Designing a minibinder for SH3 domain-binding glutamic acid-rich-like protein

The surface this binder covers on SH3 domain-binding glutamic acid-rich-like protein takes in a loop near the start of the chain, the helix that follows it, an acidic stretch of strand and neighbouring loops. The binder is a helical protein of 93 residues. All structures and outcomes here come from computed assessments of the interface, not from experiments.

Target sequence: MVIKVYIASSTGYIAIKKHQQAVVSFLEANRISFQEVDITMLEEQRQWMYRNIPKDKQPEKGNPPPPQIFNDDHYCGDYEDFFQSKEDNTVFAFLGLSERF

Starting binder sequence: MRRRRLRRKIRKLQRKIDKVDYRMDELLRYSAGGDPANRPPPNATIEEVLAAMLARNPDGDGEKLAAEFYRLFRYEVYLNRRYRYYRRLLRRQ

A model of the two together, with the target as the first chain:
């Protein structure tokens, strides 16, 4: 079980950078093991991400922006979903993590 | 490497990244001519952003803007690679 955060290391958009950092910082602070997958120059990784986001979560125009969060092949959500899970105190369920211990 | 040295390296890189982010944002705003509707959406690829900058700047400096933006884009990729490396080392401390 591996949490993967798809990120862009350069975007030109500060809001995306802040969203990515908020997710990564939360995972670090809670000592949750994760990998960052940088899609900036890797078309194949970017396309995999696009294909594996549920259709009902895809924007009507353009591409889904980073960050996008997966647990193995299971889609967890985007920044808005992550933020909402923090507001609802359901972050571990959002990530598909056991709340044991 | 000691945690204090790692934190110093990370802060230095963050300051550089912030300056690059600010400059790239300026270039996009300038290219849009002050009209947010002309700015590429946040989910645009780098290729789409560069194409938009070339297409939207009739004053003849679109090529210079796109070249500068792409240079900053690549520099930021480099800076972030180093930033993430030091962040990973700090997590292991």
């Amino acid at each position: 079980m591996v949490i993967k955060v798809y990120i862009a290391s350069s975007t030109g958009y500060i809001a995306i950078k802040k969203h990515q950092q908020a997710v990564v910082s939360f995972l670090e602070a809670n000592r949750i093991s994760f990998q960052e997958v940088d899609i900036t120059m890797l078309e194949e990784q970017r396309q995999w991400m696009y294909r594996n986001i549920p259709k009902d979560k895809q924007p009507e125009k353009g591409n889904p922006p980073p960050p996008q969060i997966f647990n193995d092949d299971h889609y967890c959500g985007d920044y808005e979903d992550f933020f909402q899970s923090k507001e609802d105190n359901t972050v571990f369920a959002f990530l598909g993590l056991s709340e044991r211990f | 490497m000691r945690r204090r040295r790692l934190r110093r390296k990370i802060r230095k890189l963050q300051r550089k990244i912030d300056k690059v982010d600010y400059r790239m944002d300026e270039l996009l705003r300038y290219s849009a001519g002050g009209d947010p509707a002309n700015r590429p959406p946040p989910n645009a690829t780098i290729e789409e952003v560069l194409a938009a900058m070339l297409a939207r700047n009739p004053d003849g400096d679109g090529e210079k803007l796109a070249a500068e933006f792409y240079r900053l884009f690549r520099y930021e990729v480099y800076l972030n690679r180093r930033y993430r490396y030091y962040r990973r080392l700090l997590r292991r401390q």

At the start, the binder's first helix lies against target G12, Y13 and K17, and a binder loop reaches from target Y13 to N63 and P65. Its third helix covers target S9, S10, T40 and M41 and brings arginines to target E28 and D38. Every mutation is in the binder, and each variant is made from and compared with the current lead, the best design so far.

Is N43D likely to harm binding? No, it is predicted to help, and this variant becomes the current lead. The loop asparagine rests against target G62, N63 and P65 and hydrogen bonds to the backbone of N63. Aspartate keeps that bond and adds one to the N63 side chain, plausibly because a carboxylate is a good acceptor for an amide. Changes elsewhere may also count: binder D25 meets target I14 and binder R39 bonds to the backbone of target G12, while binder L28 and P42 leave target Y13 and I16, respectively.

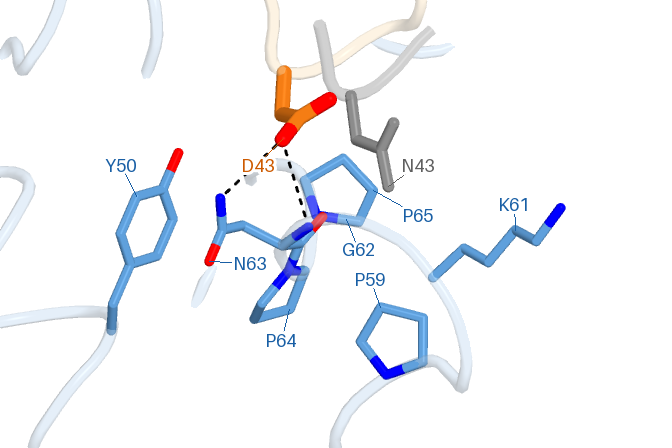
N43D, with the old side chain in gray, the new one in orange and target residues, including G62, N63 and P65, in blue. In every panel, a dashed line is a polar contact in that particular model; the text counts only contacts that most of the models share.

Would F73Y make the binder hold the target any differently? No, predicted binding is essentially unchanged, and the current lead stays. Phenylalanine, on the third helix, sits against target S10, T40 and M41. Tyrosine keeps S10 and T40 and gains a hydrogen bond to the T40 backbone, but loses M41. The gain and loss may simply cancel.

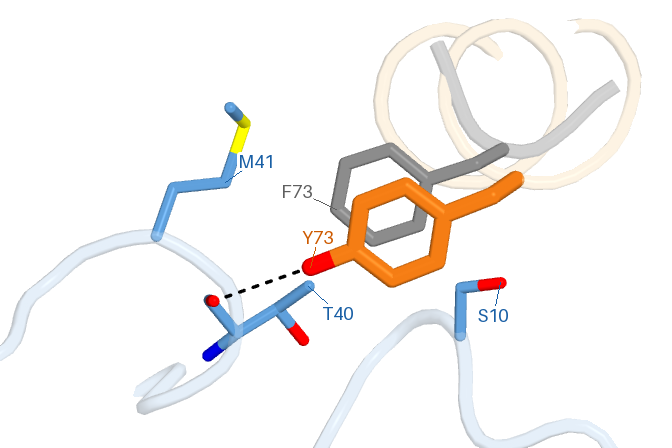
F73Y beside target S10, T40 and M41.

If the D21S variant were built, would it beat the current lead? Most likely yes, by prediction, and it takes over. Aspartate on the first helix forms a salt bridge with target K17, whereas serine just rests against that lysine. The contacts do not explain the gain, though exposed salt bridges often contribute little because both charges are already well solvated by water.

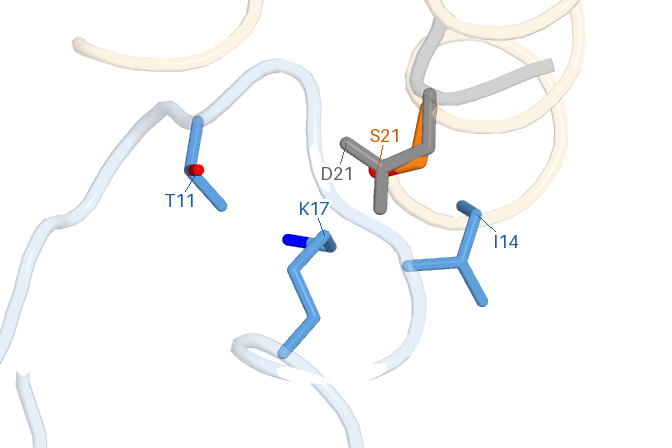
D21S near target T11, I14 and K17.

Is the variant with S21Q, M24H and R87K a stronger or weaker binder than the current lead? It is predicted to be far weaker and is dropped. Glutamine reaches target I14 as well as K17, histidine only grazes target S10 where methionine grazed S10 and T11, and lysine preserves the salt bridge to target E28. Binder R91 gains a salt bridge to target E36, but binder D25 leaves target I14 and binder Y83 loses its hydrogen bond to target Q21. Those losses may matter, but no single mutation can be blamed.

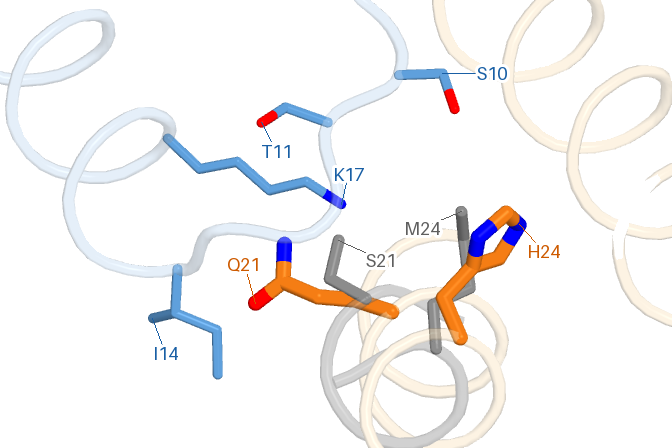
S21Q and M24H with target S10, T11, I14 and K17.

Is K16Q likely to hurt binding? No, it is predicted to be neutral, and the current lead stands. Neither lysine nor glutamine makes lasting contact with the target from this first-helix position, so the charge appears dispensable.

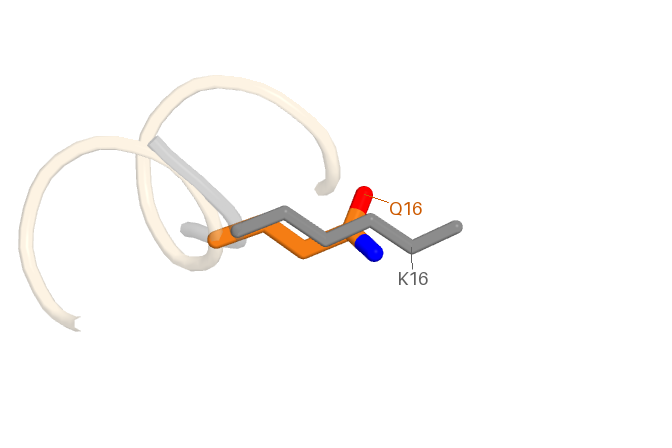
K16Q, with no target residue close enough to be drawn.

Would L6I, K16Q and F69Y together change how the binder holds the target? Yes, it is predicted to bind more strongly, and all three mutations are carried forward. Binder positions 6 and 16 have no stable contact before or after. On the third helix, tyrosine 69 brushes target T11 and G12, where phenylalanine had no lasting contact. So light a touch hardly explains the improvement, and the credit belongs to the combination.

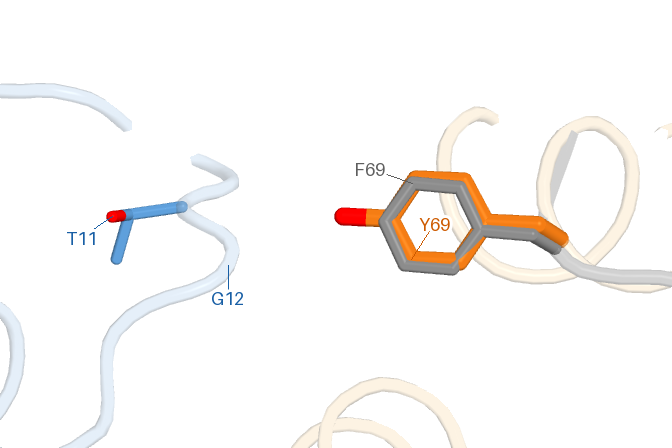
F69Y next to target T11 and G12.

Assuming a variant with Q14S, F73Q and N80R were built, would it outdo the current lead? Probably not; it is predicted to fall short and is set aside. Serine 14 loses the hydrogen bond to target Q21. Glutamine 73 trades the ring's packing against target S10, T40 and M41 for a bond to target S9, while arginine 80 leaves the S9 backbone for target Q21. The binder shifts on the target, and its R39 and D43 lose their bonds to the target backbone. Lost aromatic packing is one possible cause among several.

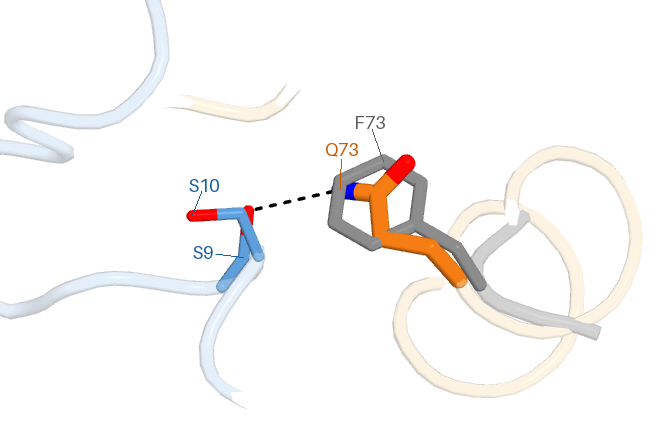
F73Q near target S9 and S10, with the old binder laid onto the new pose.

Is the D43L variant stronger or weaker than the current lead? Much weaker in the prediction, so aspartate stays. Leucine touches a broader patch, target I39, Y50, N63, P65 and P66, and its backbone bonds to target R46. Yet the hydrogen bonds to the backbone and side chain of target N63 disappear. This loop position seems to need polar pairing, which added hydrophobic contact does not replace.

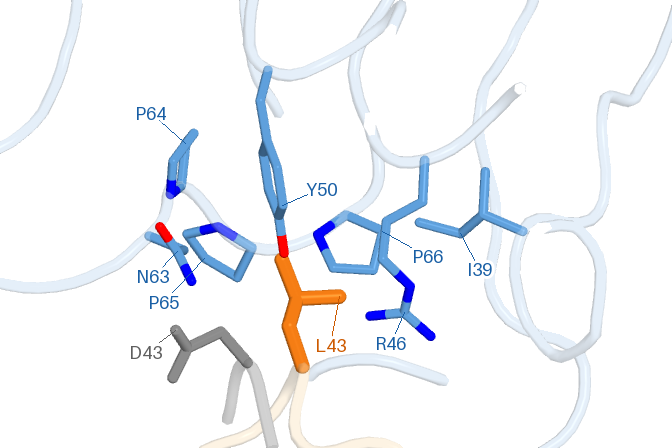
D43L among target I39, R46, Y50, N63, P65 and P66.

Is D18Y likely to be harmful to binding? Yes, it is predicted to be, and it is not kept. The first-helix aspartate has no lasting target contact, while tyrosine lies against target K17 and K18, and binder I17 also meets K17. The added contacts do not account for the decline. One possibility is that a negative charge near those lysines helps even without a direct salt bridge.

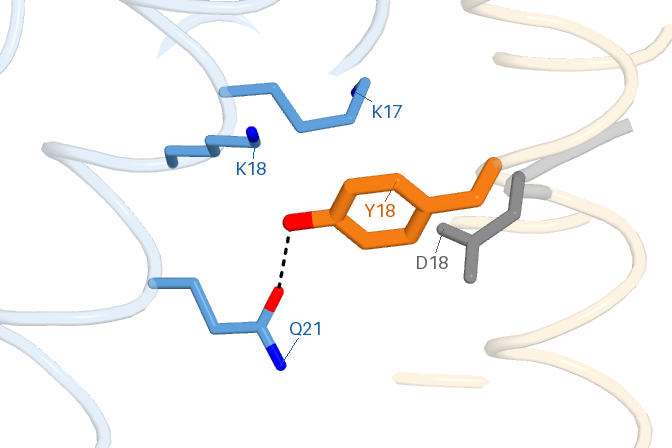
D18Y facing target K17, K18 and Q21.

Would Y69L leave binding any different from the current lead's? No, the two are computed to be about equal, and tyrosine remains. Leucine gives up the faint contact with target T11 and G12, which suggests that neither this contact nor an aromatic ring is essential here.

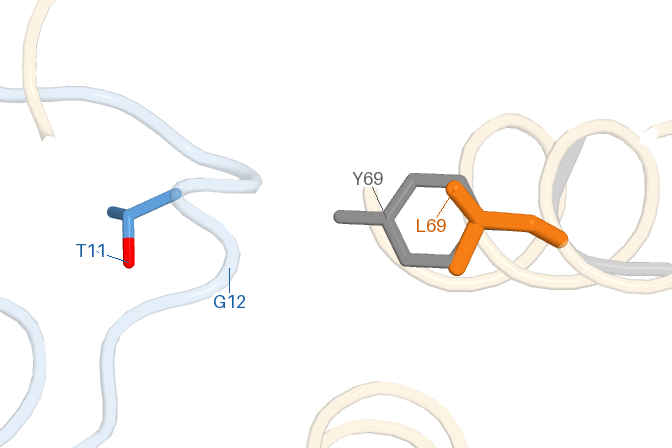
Y69L with target T11 and G12.

If the F73L variant were made, would it bind better than the current lead? Probably not; it is expected to bind more weakly, and phenylalanine stays. Leucine holds target T40 and M41 but no longer reaches S10. Binder I46 and Y70 gain contact with target M41, while packing against target G12, I14 and D38 is lost elsewhere. Since tyrosine is tolerated, a broad aromatic ring spanning target S10 and T40 seems to suit this site better than a shorter aliphatic group.

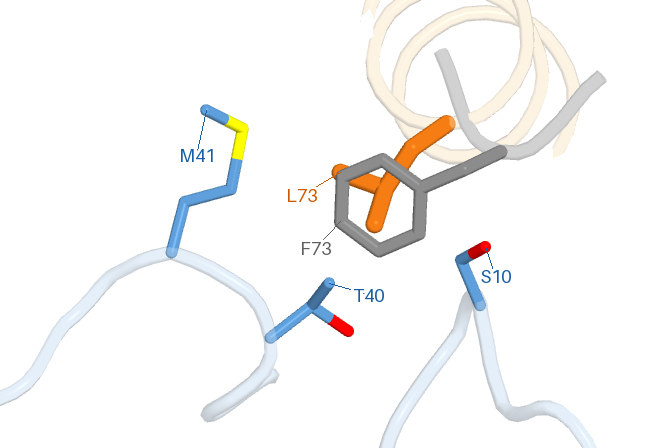
F73L beside target S10, T40 and M41.

Is the Q14T variant a stronger or weaker binder? Neither; it is predicted to be on par with the current lead, which stays. The shorter threonine loses glutamine's hydrogen bond from the first helix to target Q21. That bond apparently adds little, perhaps because water can satisfy both amides about as well.

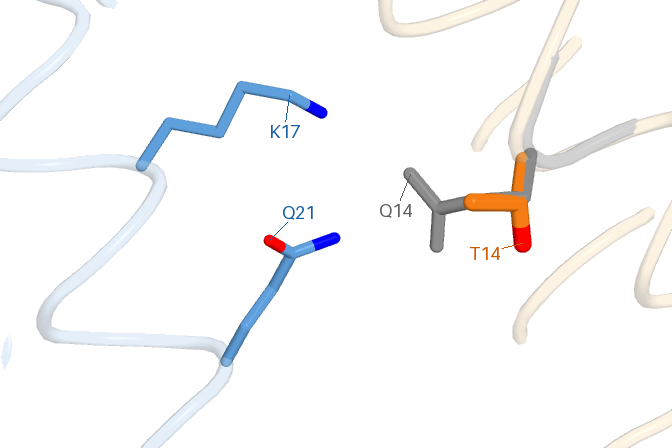
Q14T near target K17 and Q21.

Are Y22F, P42I and D43S together likely to harm binding? Yes, the predicted harm is large, and the variant is discarded. Phenylalanine 22 loses a faint contact with target I14. Isoleucine 42 keeps target Y13 and adds I16 and P65, while serine 43 keeps the bond to the backbone of target N63 but loses the one to its side chain. That loss, or a loop loosened by removing proline, could be responsible, but the effects cannot be separated.

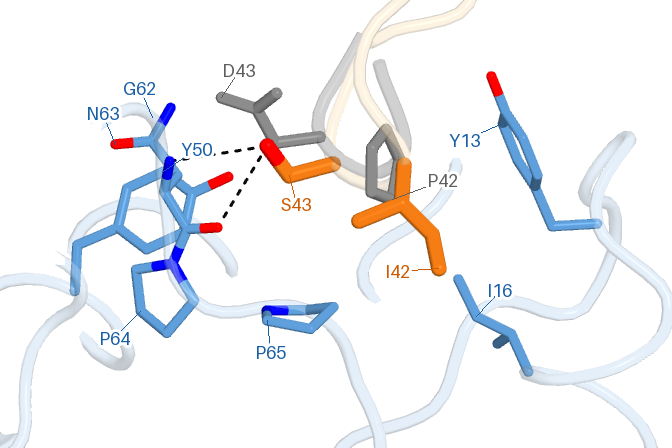
D43S and P42I with target Y13, I16, N63 and P65.

Would E76D make any difference to binding? Essentially none is predicted, and glutamate is retained. The shorter acid, on the third helix, still touches and hydrogen bonds to target S10, and it adds a salt bridge to target K17. Binder S21 also bonds to that lysine, and binder Y83 meets target Q21. Either acid seems able to serve target S10, and the extra contacts bring no clear benefit.

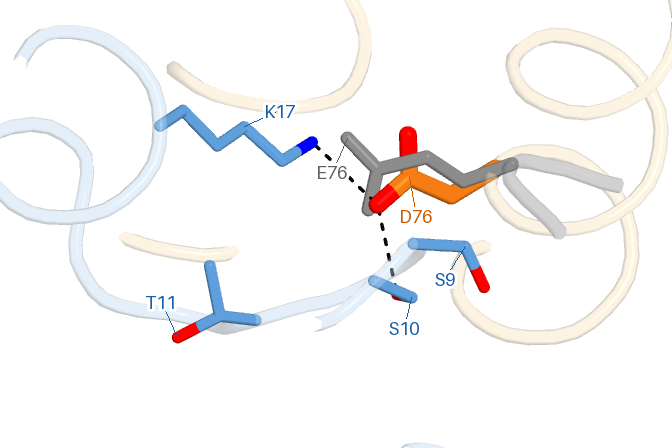
E76D among target S9, S10, T11 and K17.

Assuming a variant with I17L, V77N and R84M were built, would it beat the current lead? Probably not; its predicted binding is weaker, and it is left behind. Binder position 17 swaps a glancing contact with target K17 for one with Q21, and asparagine 77 loses valine's light touch on target S9, S10 and T40. Arginine 84 lies along target E36 and D38 and forms a salt bridge with D38, whereas uncharged methionine meets target V24 and E28 in a shifted pose. Losing that charge pair may unseat the third helix, though the other mutations could contribute.

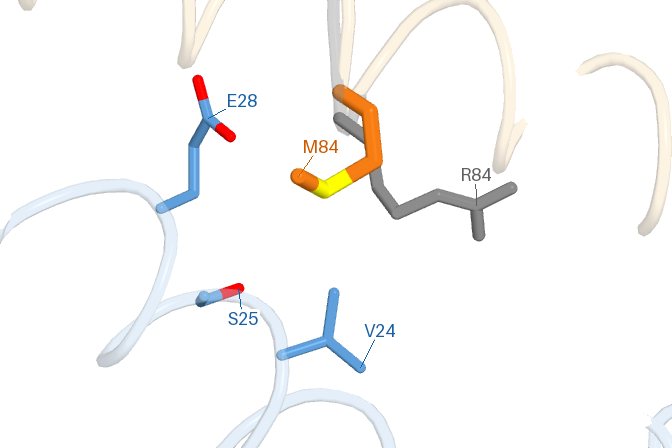
R84M near target V24, S25 and E28, with the old binder laid onto the new pose.

Is the variant with R39I, P42L and E76S stronger or weaker than the current lead? It is modelled as far weaker and is not adopted. Isoleucine 39 loses arginine's hydrogen bond to the backbone of target G12 and only skims Y13. Leucine 42 adds target I16 and P65 to its Y13 contact, and serine 76 touches target S10 without bonding to it. New packing seems a poor exchange for hydrogen bonds and loop rigidity, although each mutation's share is unknown.

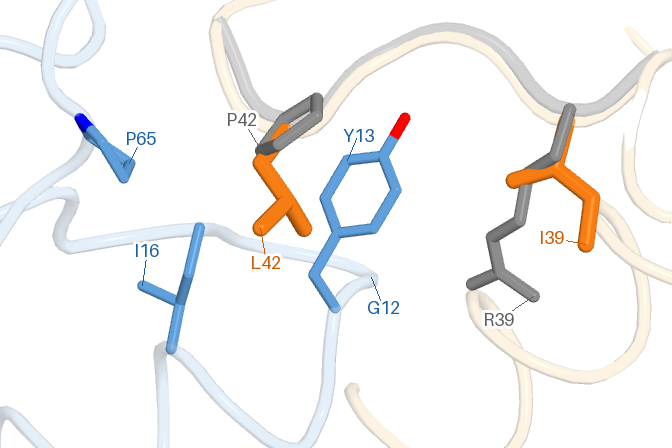
P42L and R39I with target G12, Y13, I16 and P65.

The best design overall carries L6I, K16Q, D21S, N43D and F69Y. It is predicted to bind far better than the starting design, and its interface is modelled with confidence.

Final binder sequence: MRRRRIRRKIRKLQRQIDKVSYRMDELLRYSAGGDPANRPPPDATIEEVLAAMLARNPDGDGEKLAAEYYRLFRYEVYLNRRYRYYRRLLRRQ

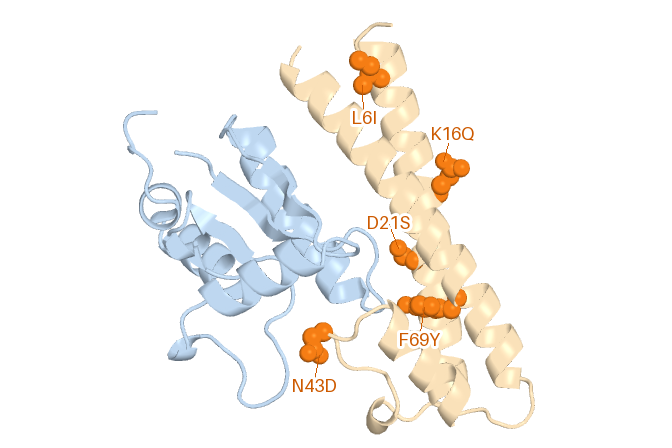
The whole final complex, with the target in pale blue, the binder in pale orange and the side chains that differ from the start as orange spheres.

What does this target want from a binder? The predictions favor aspartate at binder position 43, bonding to both the backbone and side chain of target N63, and an aromatic ring at 73 across target S10 and T40. They prefer serine to aspartate at 21, beside target K17, and accept either acid at 76 against target S10. The favored design also uses R39, P40 and P42 around target G12 and Y13, N80 at target S9, and R84, R87 and R91 against target D38 and E28, though none of these is tested alone. Binder positions 14, 16 and 69 tolerate the single mutations tried.

The predictions argue against leucine at 43 or 73 and tyrosine at 18. With less certainty, because the evidence comes from combined mutations, they also discourage replacing binder R39, P42 or R84 with aliphatic side chains. On this surface, they favor well-placed polar groups and a fitted aromatic ring over simply touching more of the target.